# An antibody Fv against a DnaJ domain-containing protein

The target is a DnaJ domain-containing protein from Nitrospinaceae.

Target sequence: MIKTPYHVLELSPQASNDDIKKAYRKMASQYHPDRVNGEDEKTIAEAHSKFLEIQSAYQELGELRQF

Starting Fv, numbered sequentially along each chain: VH: EVQLVQSGAEVKKPGSSVKVSCKASGYRFIYYNTNWVRQAPGQGLEWMGEIIPVLDKTFYAQKFQGRVTITADKSTSTAYMELSSLRSEDTAVYYCARLRIPGPDGYAMDYWGQGTTVTVSS VL: DIQMTQSPSSLSASVGDRVTITCRISENVSDELAWYQQKPGKAPKLLIYAADNLEDGVPSRFSGSGSGTDFTLTISSLQPEDFATYYCQHHDSYSSTFGQGTKLEIK

Folding the sequences together gives this model.
Amino acid sequence: MIKTPYHVLELSPQASNDDIKKAYRKMASQYHPDRVNGEDEKTIAEAHSKFLEIQSAYQELGELRQF
Amino acid sequence: EVQLVQSGAEVKKPGSSVKVSCKASGYRFIYYNTNWVRQAPGQGLEWMGEIIPVLDKTFYAQKFQGRVTITADKSTSTAYMELSSLRSEDTAVYYCARLRIPGPDGYAMDYWGQGTTVTVSS
Amino acid sequence: DIQMTQSPSSLSASVGDRVTITCRISENVSDELAWYQQKPGKAPKLLIYAADNLEDGVPSRFSGSGSGTDFTLTISSLQPEDFATYYCQHHDSYSSTFGQGTKLEIK
């Protein structure tokens, strides 16, 4: 199933631009691969995959909302 | 230690191109955006563009659209900025800068290269 | 397009003075504003991020405030080494903008 960018950032489609930015900053920081240094290979790959989703969702919303 | 080391000064003729390199070390290059900023003599900072290596996406300031190309080589952790059709007003110092990860630290260019002087003259 | 205007464009002040530089932005940017110091011949140096967070290693006499469209950089007691040009900057999802700069001269 294709997740919407709102779903990826754990937001409703009614979220404000400020809500989107705050969610992105929190989740990008939480899942940044540098925060899992010293973990096993699988954990690092999972962080990379999640970080990529978060980055992509944020870029898509920034384009849509023009921020 | 985080470092951004840029290629050396260049003297170019009008109508030619210049390609500046920015080698990153001390961090995982693909997870940080790299920005290019220039500064003409006696002038302020002027943003040129950004590359997001993890997305393979690049953004350019409208002023430079069509003349600037920003690329990255992930295997060497090196970003490149190429400016074509050079004019005398392109004489400037060109900087690369790392965008810090978002979060409590915000959006900020926390590490900068030393700058590359490009002089465009006949 | 976001437009960013710093005030003043230049100023002169004495060692020990309190200095205030403002940045006004054409759109609400929440807390997404940074301040940089640049000395002649050097790359810019990050001072303040997310409007009011002091970068590690930056003296505590520097502080930032504001949100939305109006932001302020304050130097509480000016030192000789604070002679520099100061820039505000905003970065969004696809672009970045710098203010025009404020040149601070020490009397």

All structures and binding effects here are computed predictions, not measurements.

## The heavy and light loops

Heavy Y32M + light Y94Q performs about the same in silico as the starting design, our first reference. In CDR-H1, heavy Y32 packs against target H32 and D34 and hydrogen-bonds to D34, whereas methionine makes no lasting contact. In CDR-L3, light Q94 gives up the tyrosine's packing on target F67. Heavy V54 gains contact with target Q55. Neither tyrosine seems essential, but the reference stays.

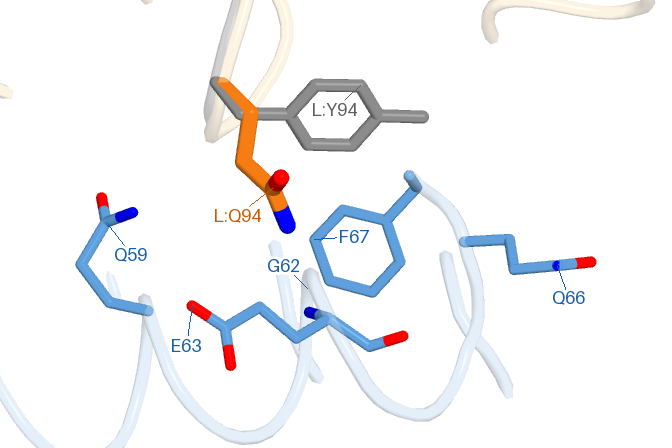
Light Y94Q near target Q59, E63 and F67, with the old side chain gray, the new one orange and target residues blue. In every panel, a dashed line is a polar contact in that particular model; the text follows the consensus of the predictions, so the two can differ.

Heavy V54I + light S93H outperforms the reference in silico. In CDR-H2, heavy V54 only grazes target H48, F51, L52 and Q55, while the longer isoleucine packs against them, plausibly filling a largely hydrophobic patch. Light H93 keeps target Y58 and trades serine's hydrogen bonds for packing on Q59 and G62. Either swap could be responsible, and both enter the reference.

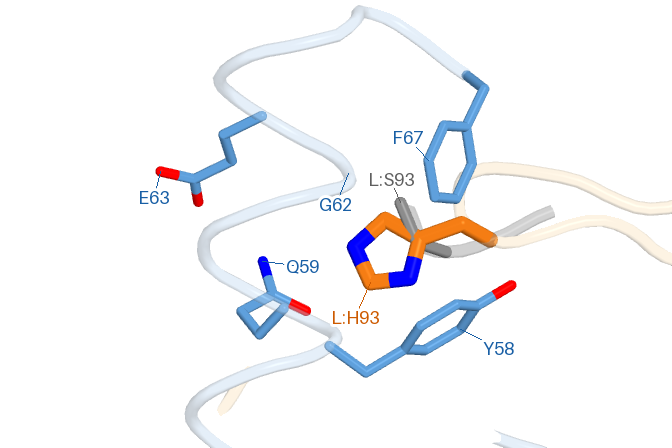
Light S93H beside target Y58, Q59, G62 and F67.

## CDR-H1 and the other heavy loops

With heavy Y31F + G103R, the modelled interface deteriorates sharply. Heavy Y31 packs against target H32, P33, H48 and F51, hydrogen-bonding to H48 and, through its backbone, to H32. Phenylalanine lacks the hydroxyl and here loses both the H48 bond and the H32 contacts. In CDR-H3, heavy R103 loses glycine's backbone bond to target R25, and heavy R28 and Y32 lose contacts with target D34. The damage is spread across both loops.

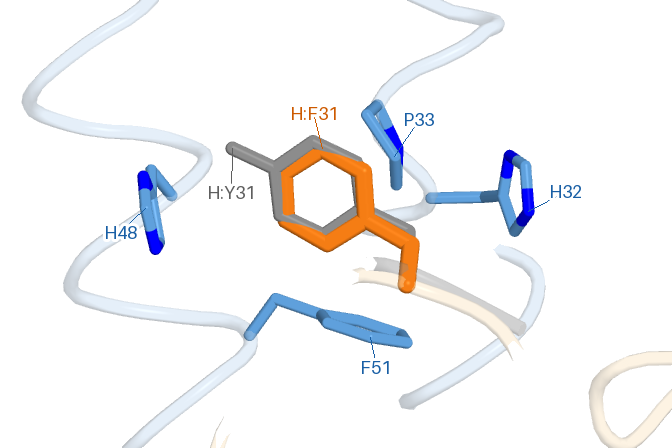
Heavy Y31F among target H32, P33, H48 and F51.

Heavy Y31D + Y32F + F59L is far less likely to bind, by the model. No reliable pose emerges, so the new contacts are unknown. The swaps remove the ring at heavy 31, the hydroxyl at heavy 32 and the ring resting on target Q59. A charged aspartate probably suits target P33 and F51 poorly.

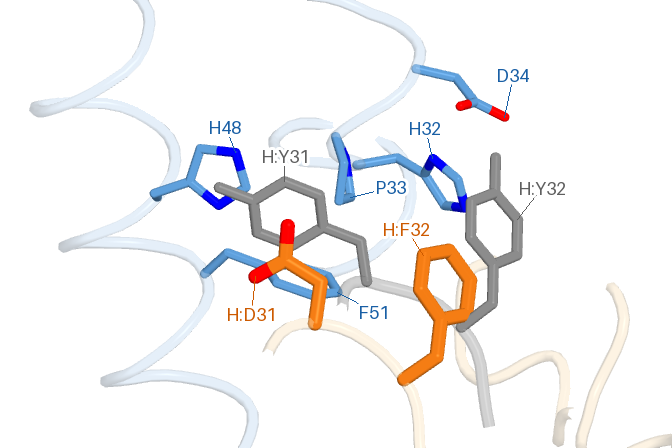
Heavy Y31D + Y32F with target H32, P33, D34, H48 and F51.

The mutant heavy R28F + F59T underperforms in silico. Heavy R28 forms a salt bridge with target D34 and both packs against and hydrogen-bonds to P33; uncharged phenylalanine rests on N37 instead. In CDR-H2, the small threonine loses the ring's contact with target Q59. Either loss could matter.

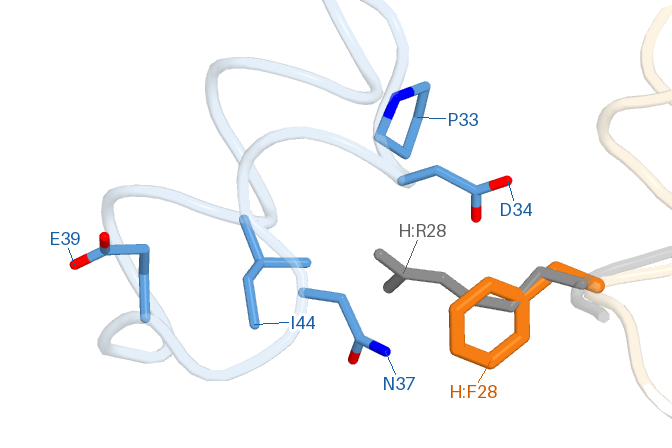
Heavy R28F near target P33, D34 and N37.

Heavy L55S + G103W underperforms badly in silico and yields no trustworthy pose. Heavy L55, in CDR-H2, lies against target Q55, S56 and Q59, a surface that serine may be too small to cover. Tryptophan adds considerable bulk where glycine's backbone meets target R25. Their effects cannot be separated.

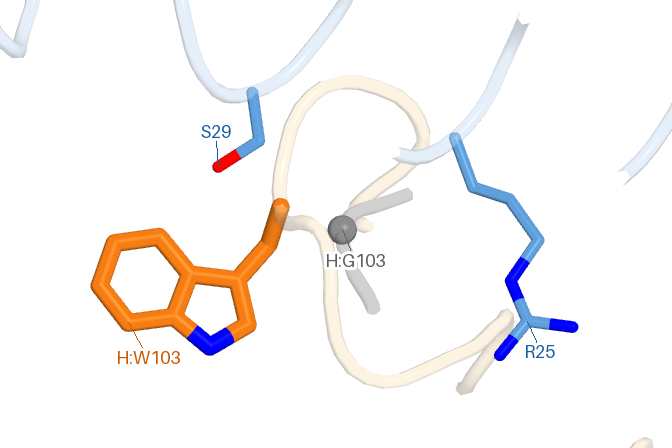
Heavy G103W by target R25 and S29, with the mutant laid onto the earlier design's pose.

The modelled interface deteriorates with heavy Y31W + Y107H. Tryptophan keeps the packing on target P33, H48 and F51 but loses H32 and the H48 hydrogen bond, and the heavy R28 salt bridge to target D34 disappears. In CDR-H3, histidine only brushes target Y24, where tyrosine packed. An aromatic ring alone may not be enough at heavy 31.

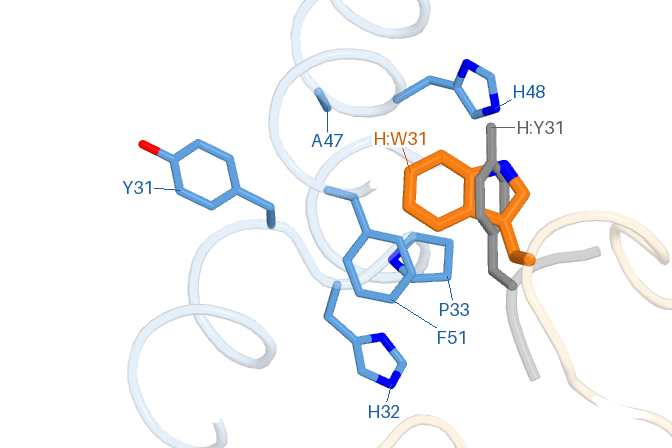
Heavy Y31W among target H32, P33, H48 and F51.

## Around target R25 and K21

Heavy G103R + light Y94P is more likely to bind, by the model, and becomes the reference. This time heavy R103 keeps the backbone bond to target R25, while light P94 loses tyrosine's packing on target G62 and F67. The gains lie nearby: heavy P102 packs on target A28 and hydrogen-bonds to S29, and light D92 pairs with target K21, although light D31 loses its salt bridge to target R25. Proline may reshape CDR-L3. Because G103R is tolerated here, Y31F becomes the likelier culprit in their earlier pairing.

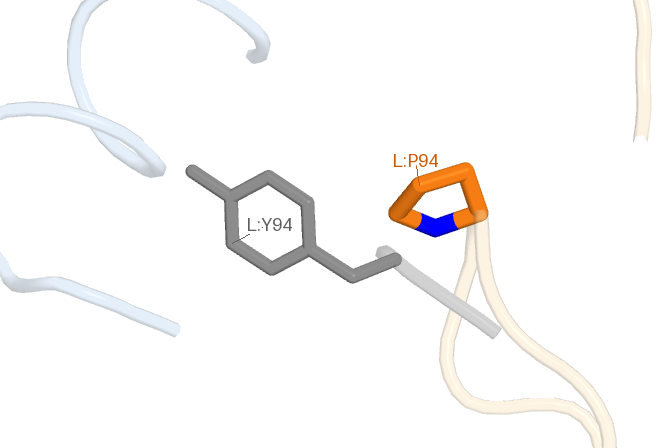
Light Y94P, with the old binder laid onto the new pose and no target residue close enough to draw.

For heavy Y31A + Y107D, the modelled interface deteriorates severely. Alanine keeps the backbone bond to target H32 and touches P33 and F51, but no longer reaches H48. Aspartate scarcely meets target R25, where heavy Y107 packed, despite their opposite charges. CDR-H3 also loses backbone bonds to target R25 and S29. Short side chains seem poor substitutes for these rings.

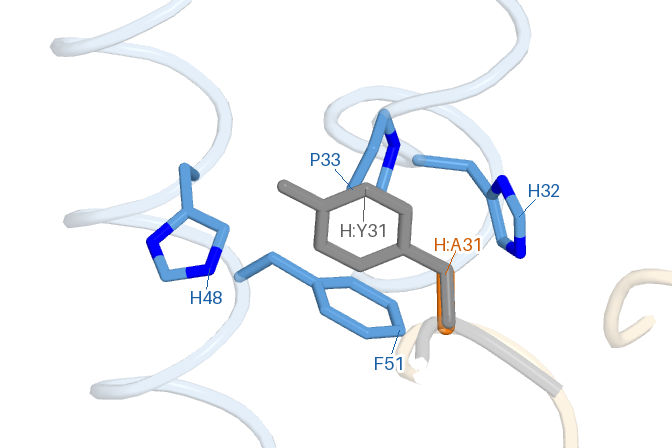
Heavy Y31A facing target H32, P33, H48 and F51.

By the model, heavy L55F + light D92N is much less likely to bind. Phenylalanine adds target L52 and Q59 to leucine's contacts, but neighbouring heavy I54 loses target F51. Neutral asparagine reduces the salt bridge with target K21 to a hydrogen bond. Extra packing at one position may come at a neighbour's expense.

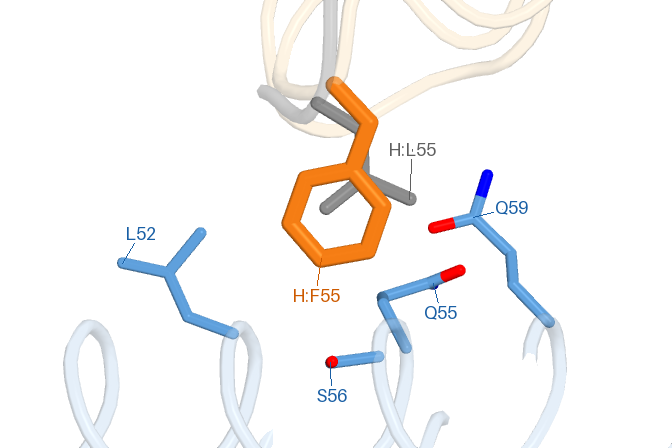
Heavy L55F against target L52, Q55, S56 and Q59.

## CDR-H1 and the tip of CDR-H3

Heavy R28G + Y31F + R103Y underperforms by a wide margin in silico. Glycine forfeits arginine's hold on target P33 and D34. Heavy F31 retains tyrosine's contacts except the hydrogen bond to target H48. Heavy Y103 packs along target R25, K26 and S29, but the backbone bonds from heavy 103 and P104 to R25 disappear. The new packing apparently does not repay the polar losses.

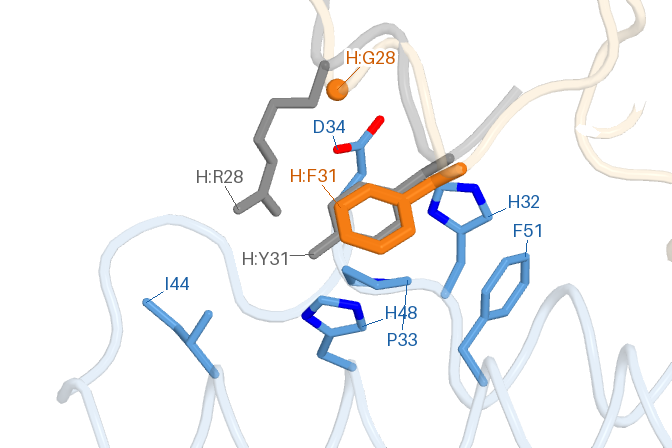
Heavy Y31F + R28G with target H32, P33, D34, H48 and F51.

The modelled interface deteriorates drastically with heavy I30D + Y31L + light D92Y, leaving no credible pose. Aspartate puts a charge where heavy I30 grazed target H48, leucine lacks tyrosine's ring and hydroxyl, and light Y92 cannot form a salt bridge with target K21. Any of these could contribute.

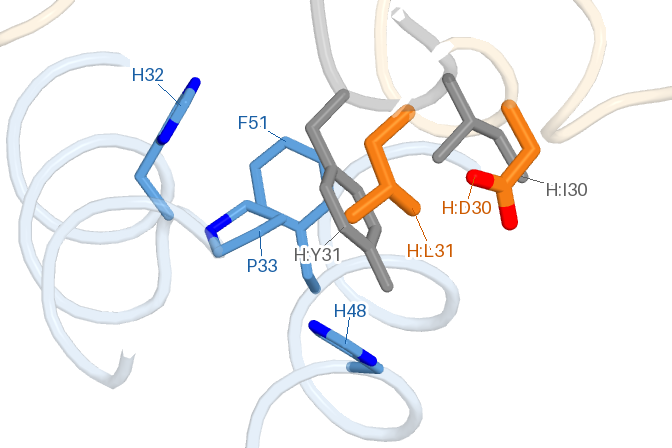
Heavy Y31L + I30D near target H32, P33, H48 and F51.

In silico, heavy P102Y + R103G + P104E outperforms the reference and replaces it. Heavy Y102 makes no stable contact, giving up proline's hold on target R25, A28 and S29, and the restored G103 only skims the surface. Heavy E104 keeps the backbone bond to target R25 and adds packing on K26, while heavy I101 moves from target H32 onto Y24 and R25. Removing the prolines may let the loop resettle. Exchanging a positive charge for a negative one should also suit this basic helix, although E104 shows no salt bridge.

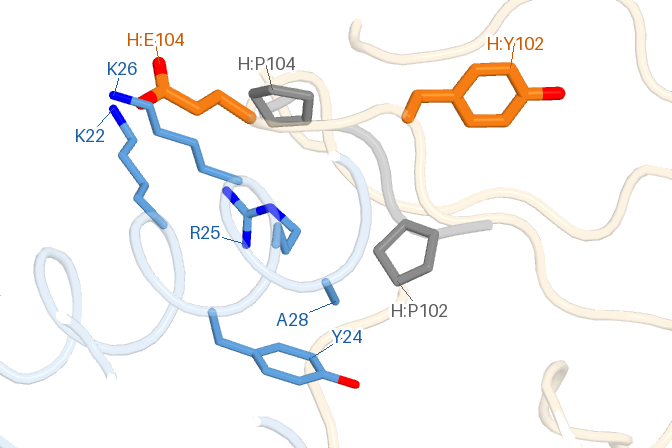
Heavy P104E + P102Y beside target Y24, R25, K26 and A28.

## CDR-H2 and the edges of the interface

Heavy L55F + G103A + Y107W is far less likely to bind, by the model. Each new residue gains something: phenylalanine reaches target S56, alanine makes a backbone bond to target R25, and tryptophan adds target Y24. Yet heavy I54 loses its packing on target H48, F51 and Q55. Both L55F mutants pull I54 off F51, suggesting that the ring crowds its neighbour.

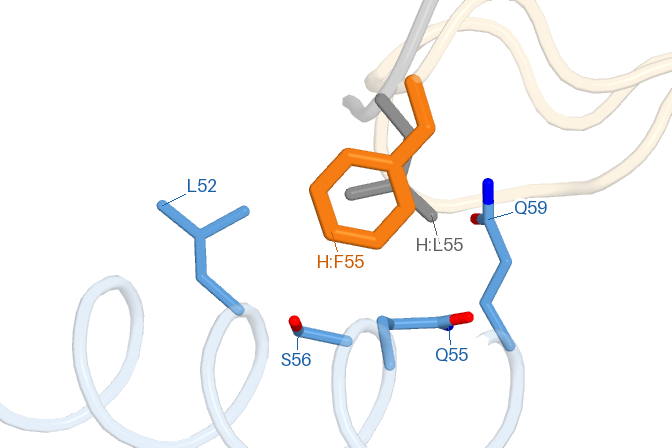
Heavy L55F alongside target L52, Q55, S56 and Q59.

Heavy R28T + T58A leaves the modelled interface about as good as before, and the reference stands. Threonine loses the contacts with target P33 and the salt bridge to D34, while heavy 58 has no steady contact in either form. That salt bridge therefore looks dispensable here, which cautions against blaming heavy 28 alone for earlier setbacks.

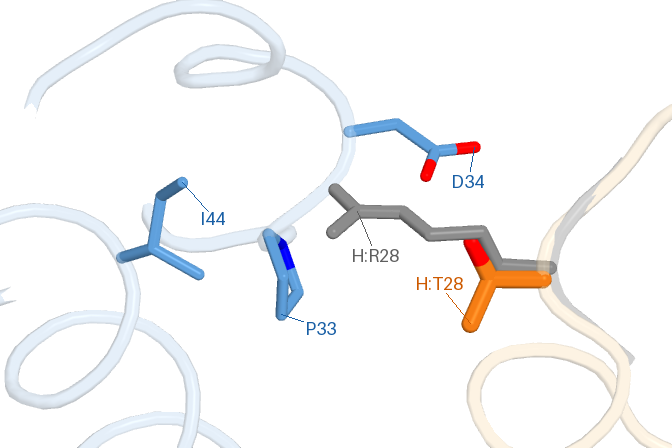
Heavy R28T near target P33, D34 and I44.

Light V29I + D31K performs on a par with the reference in silico and is not carried forward. Neither CDR-L1 position holds the target before or after, which probably explains why even a charge reversal matters little.

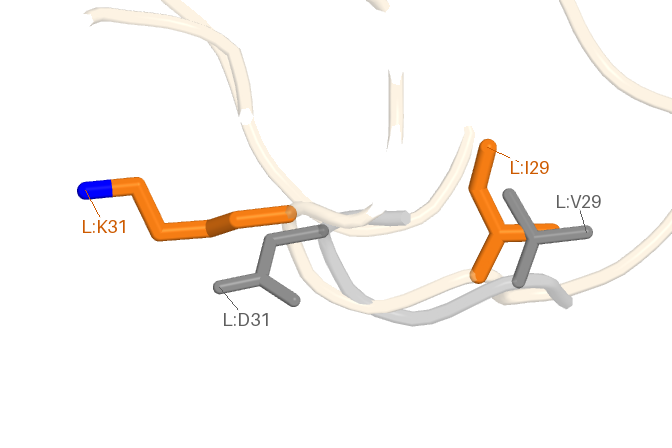
Light V29I + D31K, with no target residue close enough to draw.

## What the target asks of a binder

The best design carries heavy V54I + P102Y + P104E and light S93H + Y94P. It far outperforms the start in silico, with a confidently predicted interface.

Its sequence: VH: EVQLVQSGAEVKKPGSSVKVSCKASGYRFIYYNTNWVRQAPGQGLEWMGEIIPILDKTFYAQKFQGRVTITADKSTSTAYMELSSLRSEDTAVYYCARLRIYGEDGYAMDYWGQGTTVTVSS VL: DIQMTQSPSSLSASVGDRVTITCRISENVSDELAWYQQKPGKAPKLLIYAADNLEDGVPSRFSGSGSGTDFTLTISSLQPEDFATYYCQHHDHPSSTFGQGTKLEIK

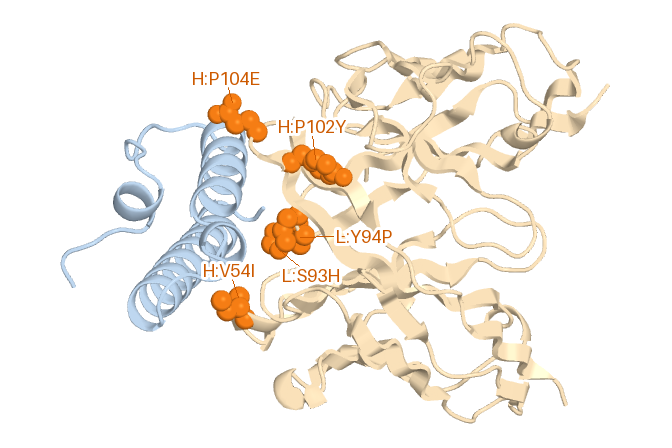
The whole final complex, with the target pale blue, the binder pale orange and side chains that differ from the start as orange spheres.

The predictions favor tyrosine at heavy 31, with its ring against target H32, P33 and F51 and a hydrogen bond to H48. Every mutant replacing it fares worse, although none changes it alone. They also favor medium-sized aliphatic residues in CDR-H2: heavy I54 on target H48, F51, L52 and Q55, with heavy L55 on Q55 and Q59.

Along the target's basic helix, the favored arrangement packs heavy I101 and Y107 against R25, with a backbone bond from heavy E104. Acidic light E32 and D92 pair with target R25 and K21. Nearby, light H93 rests on target Y58, and heavy K57 pairs with target E63.

Heavy 28 and 32 and light 29, 31 and 94 appear more tolerant. The predictions argue against replacing heavy Y31 or Y107, putting phenylalanine or serine at heavy 55, removing the charge at light 92, and adding bulk that gains contacts while dislodging heavy I54.